# A nanobody against HMCES, substitution by substitution

A tryptophan on a short helix of human HMCES offered a binder two kinds of chemistry: a broad aromatic face for packing and an indole NH for hydrogen bonding. HMCES, a protein that protects abasic sites in single-stranded DNA, was the target for a 120-residue nanobody.

Target sequence: CGRTSCHLPRDVLTRACAYQDRRGQQRLPEWRDPDKYCPSYNKSPQSNSPVLLSRLHFEKDADSSERIIAPMRWGLVPSWFKESDPSKLQFNTTNCRSDTVMEKRSFKVPLGKGRRCVVLADGFYEWQRCQGTNQRQPYFIYFPQIKTEKSGSIGAADSPENWEKVWDNWRLLTMAGIFDCWEPPEGGDVLYSYTIITVDSCKGLSDIHHRMPAILDGEEAVSKWLDFGEVSTQEALKLIHPTENITFHAVSSVVNNSRNNTPECLAPV

Starting nanobody: QGQLVESGGGLVQPGGSLRLSCADAGFTFSDYDMAWYRQAPGKERELVARIYSGGYTNYADFVKGRFTISRDNAKSTLYLQMNSLKPEDTAMYYCAKPYRYSGSTPLDYWGQGTRVTVSA

Modelled complex:
Amino acid sequence: CGRTSCHLPRDVLTRACAYQDRRGQQRLPEWRDPDKYCPSYNKSPQSNSPVLLSRLHFEKDADSSERIIAPMRWGLVPSWFKESDPSKLQFNTTNCRSDTVMEKRSFKVPLGKGRRCVVLADGFYEWQRCQGTNQRQPYFIYFPQIKTEKSGSIGAADSPENWEKVWDNWRLLTMAGIFDCWEPPEGGDVLYSYTIITVDSCKGLSDIHHRMPAILDGEEAVSKWLDFGEVSTQEALKLIHPTENITFHAVSSVVNNSRNNTPECLAPV
Amino acid sequence: QGQLVESGGGLVQPGGSLRLSCADAGFTFSDYDMAWYRQAPGKERELVARIYSGGYTNYADFVKGRFTISRDNAKSTLYLQMNSLKPEDTAMYYCAKPYRYSGSTPLDYWGQGTRVTVSA
Repeated sequence: CGRTSCHLPRDVLTRACAYQDRRGQQRLPEWRDPDKYCPSYNKSPQSNSPVLLSRLHFEKDADSSERIIAPMRWGLVPSWFKESDPSKLQFNTTNCRSDTVMEKRSFKVPLGKGRRCVVLADGFYEWQRCQGTNQRQPYFIYFPQIKTEKSGSIGAADSPENWEKVWDNWRLLTMAGIFDCWEPPEGGDVLYSYTIITVDSCKGLSDIHHRMPAILDGEEAVSKWLDFGEVSTQEALKLIHPTENITFHAVSSVVNNSRNNTPECLAPV
Repeated sequence: QGQLVESGGGLVQPGGSLRLSCADAGFTFSDYDMAWYRQAPGKERELVARIYSGGYTNYADFVKGRFTISRDNAKSTLYLQMNSLKPEDTAMYYCAKPYRYSGSTPLDYWGQGTRVTVSA
């Protein structure tokens, strides 16, 4: 998993993240660093994307079921990293395999500190290798969406009403992540960065790609993954498995160039 | 009252030019794809142009090369430069902020409009 779409305006995204705390009260997550949010149909590693994390990471004695939303850099930079430039990291931290997470220091250490986050996206892209060519077919992969009589399709006409209908009540993809906090050696702001945990693909996706992000399907899974105050690392890792509750469609090669930031990136072909 | 306020409309002769502006009082202007629509008397509202948050633009066929949509994110302002105006361009022009959430109203994503009249 190395490309996502997360394009909703910040205020729309915030409302899409409405949740209930442990007492059943409806809440919206509180933003940290909102000016770092950069919506795009075509997000790649090293870019910022919004994640959810527990308020307890920021406030002593906070209710660990309350959620913060913050943009973080995709590509975890370990707290122990000594160079001044994160791009000099000698290993890929875009993803973290679930089967080795407790063997890799870069992931084991922050996970042991309860640094669990939920990575938000409209959905993610994967490229299917075609037998006999070097061509690859990109797909956009996302939660099944509830259709209503007024809902449009993703590829529907260019009117604003169709945009609104497609994205009205869009169920955001919720992926399990680990984050870390890195203090640059020359000073400056603490860098928050994340990795996406991966698992073997479900049967439904196996013809596209052999790996998939660990998807947290439903509020119970999201709440348990986030709540490091009440849910141990051992219990949280039980949430990490493939899901069949996923759908997809083919998209054009426009998405191949990461500088292309248009709705065409995720439009069905 | 909505957060989008159009200005710059008026009376102009055929072949003339106008520049429409749309100010957004909200904090999140740069996040939005934006659009201009128009509605002539007795007709349905129609898309004129759109500009995505990433800067790409798309135009209706009938404006082909005569109009230019642009945005200034620092000023939270959307523009429509209209050149070579024709009597058929006479309409109320609206800016739009295509977004949705449960409970939104038309005031959340349409401006009040600015009138453009093209006549000799």

All structures and all effects of substitutions were computed predictions, not measurements. Residues are numbered sequentially along each chain, without an antibody numbering scheme. The starting nanobody, which had no reliable modelled position on the target, served as the first running best.

## CDR2 and its neighboring loops

Predicted affinity after R50→W was unchanged. An aromatic ring replaced a positive charge in CDR2, but the nanobody still found no definite place on HMCES, and the substitution was dropped.

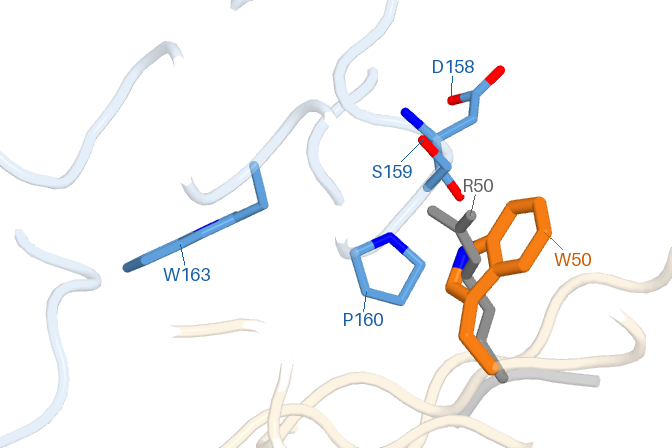
R50→W near target D158, P160 and W163, with the old side chain in gray, the new one in orange and target residues in blue. Dashes in these pictures mark polar contacts in a single prediction; the text counts only contacts that most of the models share.

For Y56→S with P98→G, the prediction was binding as poor as that of the running best. Shrinking a CDR2 side chain and freeing the CDR3 backbone produced no settled complex, so neither change was kept.

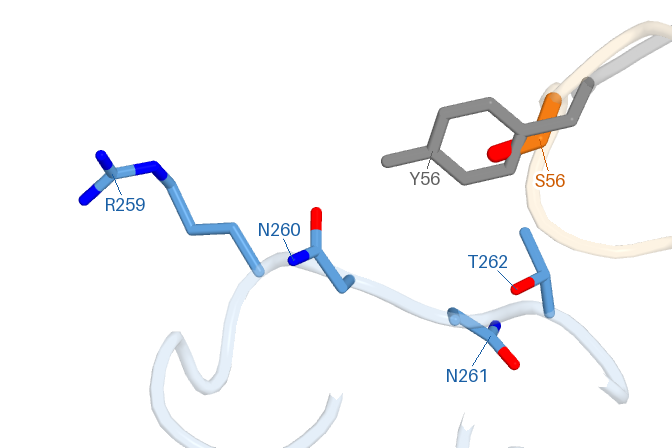
Y56→S beside target R259, N260, N261 and T262.

The mutant combining S30→G, S53→I and Y56→S was predicted to bind just as poorly as the running best. With no dependable contacts to interpret, the starting sequence remained in place.

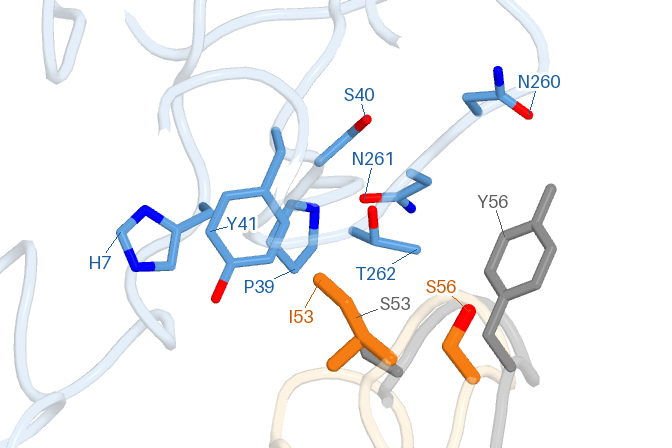
S53→I and Y56→S with target H7, P39, Y41, N261 and T262.

Relative to the running best, F27→S with S53→I made the nanobody a better predicted binder. A defined complex appeared, in which I53 of CDR2 lay against target P39 and Y41, while S27 of CDR1 made no consistent contact. Isoleucine plausibly suited those two rings better than a small, polar serine. However, S53→I had not rescued the previous mutant, so the credit belonged to the pair. Both substitutions were carried forward.

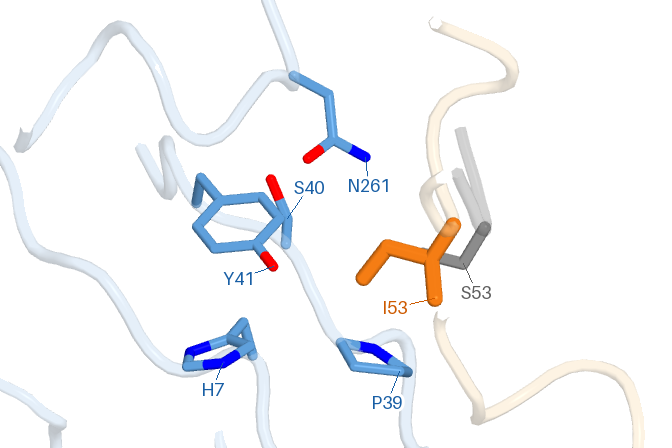
S53→I among target H7, P39, S40 and Y41.

## Aromatic side chains in CDR2 and CDR3

After S27→F, Y56→S and Y101→T, predicted affinity was reduced. In the running best, binder Y56 rested against target N261 and T262, and binder Y101 against V12 and R15 of a target helix. The mutant could no longer be placed reliably and was discarded. Removing two aromatic surfaces was a plausible cause, although the three changes could not be separated.

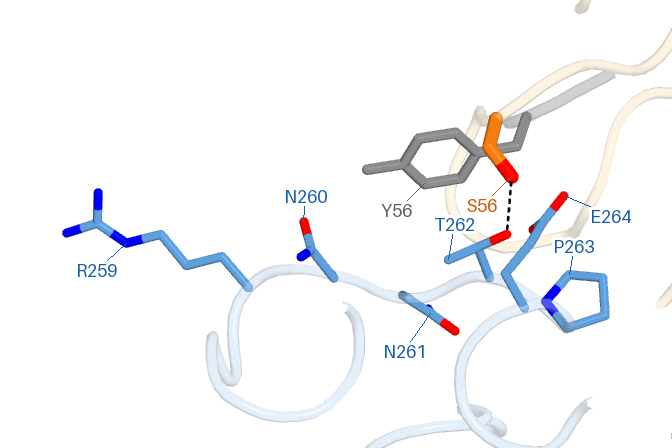
Y56→S alongside the target segment from R259 to E264.

For Y52→M, the prediction was greatly weakened binding. Binder Y52 had lain against target P263, and with methionine there the defined complex disappeared. Aromatic faces pair well with proline rings, which suggested that this position needed a flat ring more than hydrophobicity alone. Tyrosine was retained.

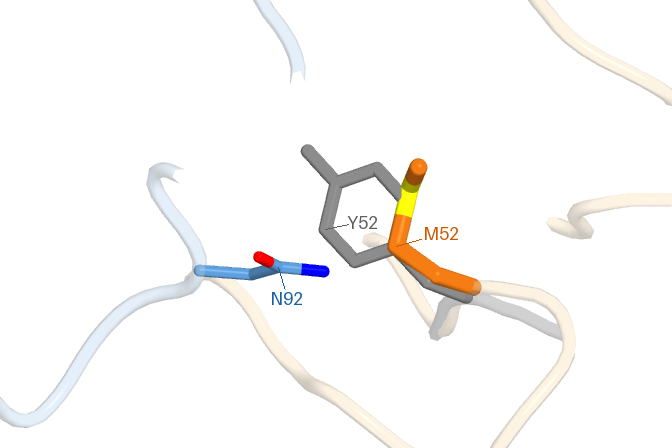
Y52→M with target N92, the old binder superimposed on the new pose.

The S102→F mutant was expected to bind about as strongly as the running best. Binder S102 had only grazed target R15 and N169, whereas phenylalanine packed against R15. Elsewhere, binder G54 gained a backbone hydrogen bond to target N261, but binder Y99 lost its hydrogen bond to target Y41. Gains and losses apparently cancelled, and the substitution was not adopted.

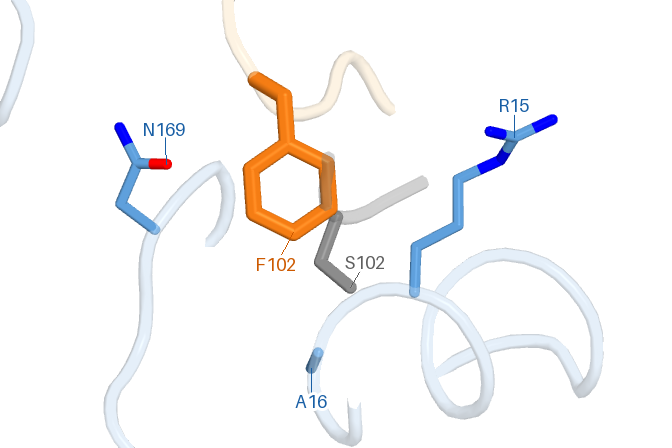
S102→F near target R15, A16 and N169, the old binder superimposed on the new pose.

Relative to the running best, S27→F, Y52→W and Y56→S together gave a roughly equivalent predicted binder. Binder W52 preserved the contact with target P263 and also reached the target's helical tryptophan, W163. Binder S56 merely brushed target T262, and F27 found no steady partner. The result fitted a need for an aromatic ring at position 52. It also cast suspicion on Y101→T in the earlier mutant that shared S27→F and Y56→S, although W52 might have masked a cost of those two. The running best stayed as it was.

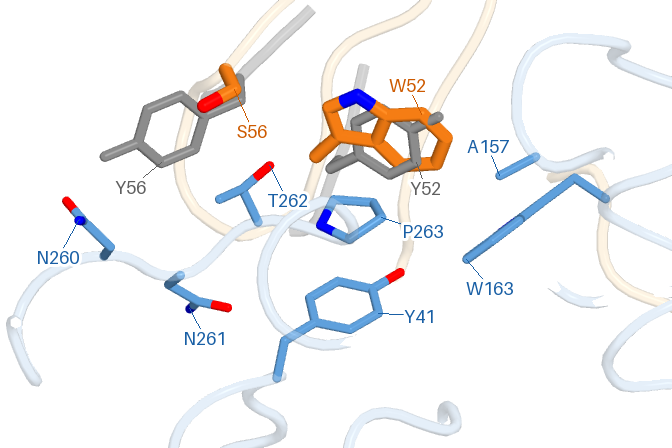
Y52→W and Y56→S with target Y41, W163, T262 and P263.

## The CDR1 and CDR2 edges

Predicted affinity after T28→I and Y56→S was greatly improved. Binder T28 had contacted target R10, and isoleucine extended that packing to D11. Charged residues have nonpolar carbons in their side chains, so a hydrophobic neighbor can suit them. In CDR2, serine exchanged the tyrosine's packing on target N261 and T262 for a hydrogen bond to T262.

The effects reached other positions too. Binder D33 gained a hydrogen bond to target W163, and binder R100 took over from Y99 in contacting target H7 and P9. Y56→S had appeared in several mutants without benefit, which pointed toward I28, but neither substitution was tested alone. Both entered the running best.

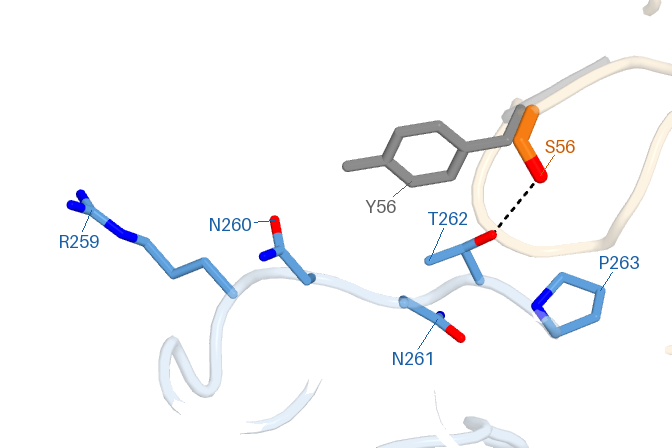
Y56→S beside target N260, N261, T262 and P263.

For S27→F, I28→T and P98→A, the prediction was weakened binding. The restored threonine lost target D11 and only skimmed R10. Binder F27 made no stable contact, and A98, like the proline before it, touched the target only lightly. Binder R50 and Y52 also lost their packing against target W163. Looser contact at either patch could have explained the decline, and the mutant was set aside.

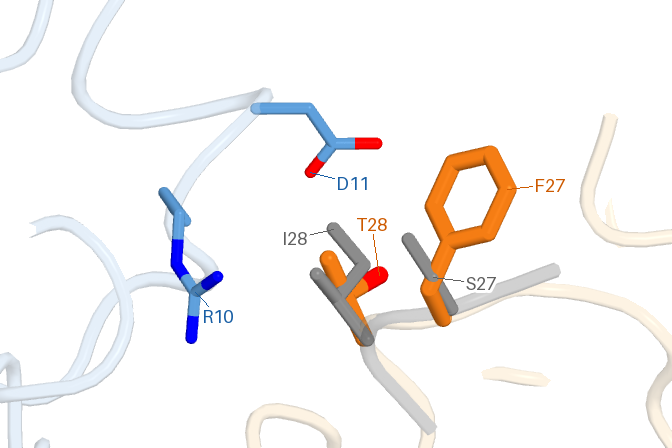
I28→T and S27→F near target R10 and D11.

The mutant carrying S27→F, I28→T and N58→Y was predicted to bind more weakly than the running best. Binder Y58 lay against target P160, as the asparagine had. Binder T28 retained target R10 but not D11, and F27 barely reached R10. Hydrogen bonds from binder D33 to target W163 and from binder S56 to target T262 were among those lost. This mutant was also rejected. Together with the previous one, it supported keeping S27 and I28, without distinguishing their contributions.

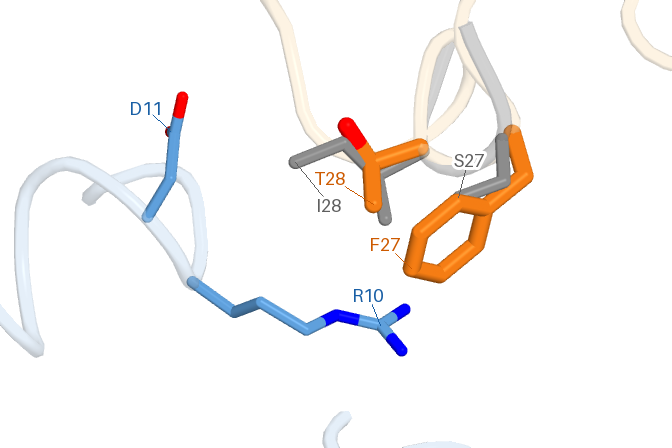
I28→T and S27→F with target R10 and D11.

## CDR3, CDR1 and the target's N-terminal helix

Relative to the running best, Y101→W made the nanobody a slightly better predicted binder. Tyrosine had contacted target R15, A16 and N169, and tryptophan kept these while adding V12. The larger ring probably covered the helix surface more fully. Nearby, binder Y99 reclaimed target H7 and P9 from R100 and also reached target L8. The substitution was carried forward.

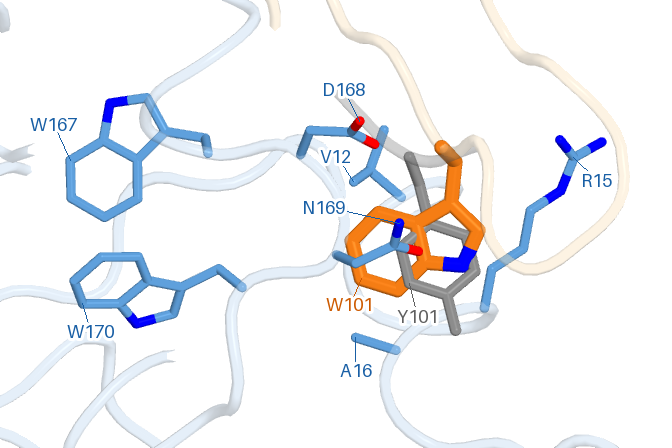
Y101→W among target V12, R15, A16 and N169.

Predicted affinity after T105→E was sharply reduced. Binder T105 had formed a backbone hydrogen bond with target R15, and the mutant had no reliable placement. Glutamate might seem a natural partner for arginine, and a backbone contact did not itself explain the loss. Perhaps the β-branched threonine helped to shape CDR3. It was retained.

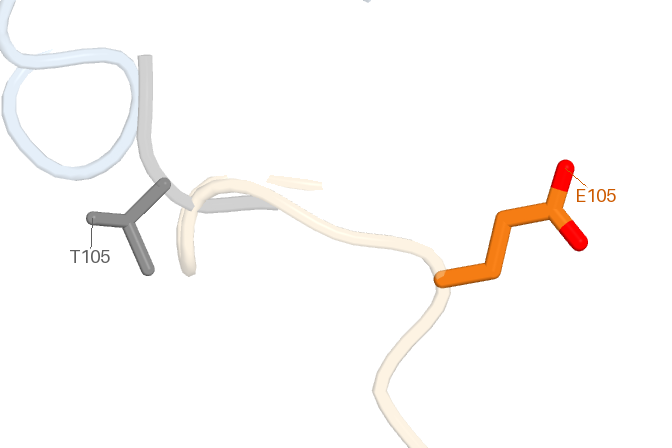
T105→E, with the old binder superimposed on the new pose.

For I28→S, D33→T and L107→Q, the prediction was greatly weakened binding. Binder I28 had packed against target R10 and D11, D33 had hydrogen-bonded to target Y41 and W163, and L107 had covered target V12 and R15. No defined complex survived. Making two hydrophobic side chains polar while removing a carboxylate probably undermined several patches at once, so no single substitution could be blamed. None was kept.

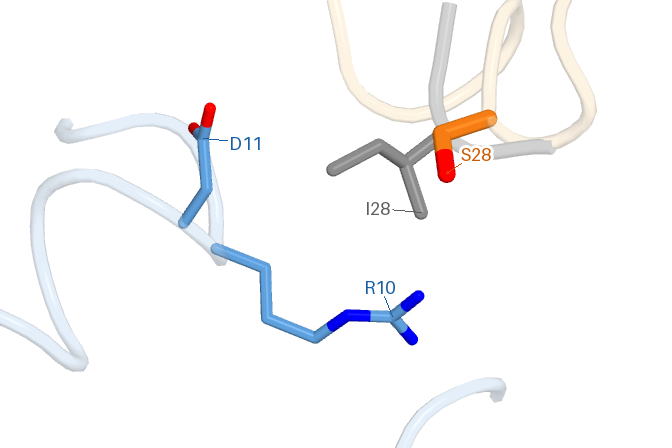
I28→S near target R10 and D11.

## The whole interface

The best design overall carried F27→S, T28→I, S53→I, Y56→S and Y101→W. It was predicted to bind far better than the starting nanobody, although its interface was modelled with only moderate confidence.

Final nanobody: QGQLVESGGGLVQPGGSLRLSCADAGSIFSDYDMAWYRQAPGKERELVARIYIGGSTNYADFVKGRFTISRDNAKSTLYLQMNSLKPEDTAMYYCAKPYRWSGSTPLDYWGQGTRVTVSA

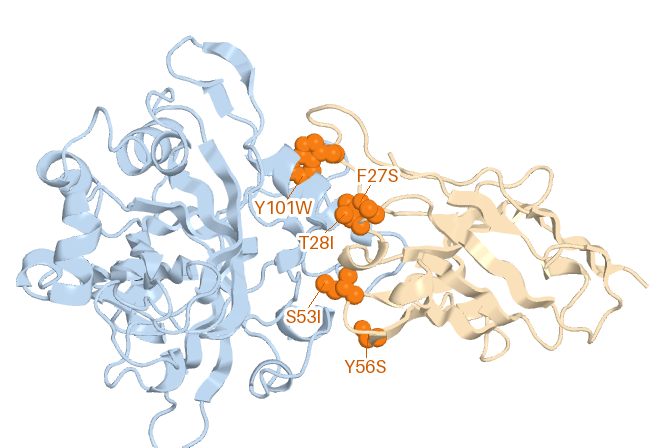
The final complex, with the target in pale blue, the binder in pale orange and side chains that differ from the start as orange spheres.

The predictions favored nonpolar cover along the target's N-terminal helix: binder I28 against target R10 and D11, and a large aromatic at binder position 101, together with L107, against target V12 and R15. In CDR2 they favored an aromatic ring at position 52 against target W163 and P263, and isoleucine at 53 against target P39 and Y41. A small hydroxyl side chain sufficed at binder position 56.

Polar contacts completed the modelled interface, though their individual worth was not established. Binder D33 hydrogen-bonded to target Y41 and W163, while binder D31 and R50 formed salt bridges with target R10 and E164, respectively.

The predictions disfavored methionine at binder position 52, glutamate at 105, and combinations that put polar residues such as serine, threonine or glutamine at 28, 101 or 107. Extra bulk at 102 brought no predicted benefit, so a larger side chain was not in itself an advantage on this target.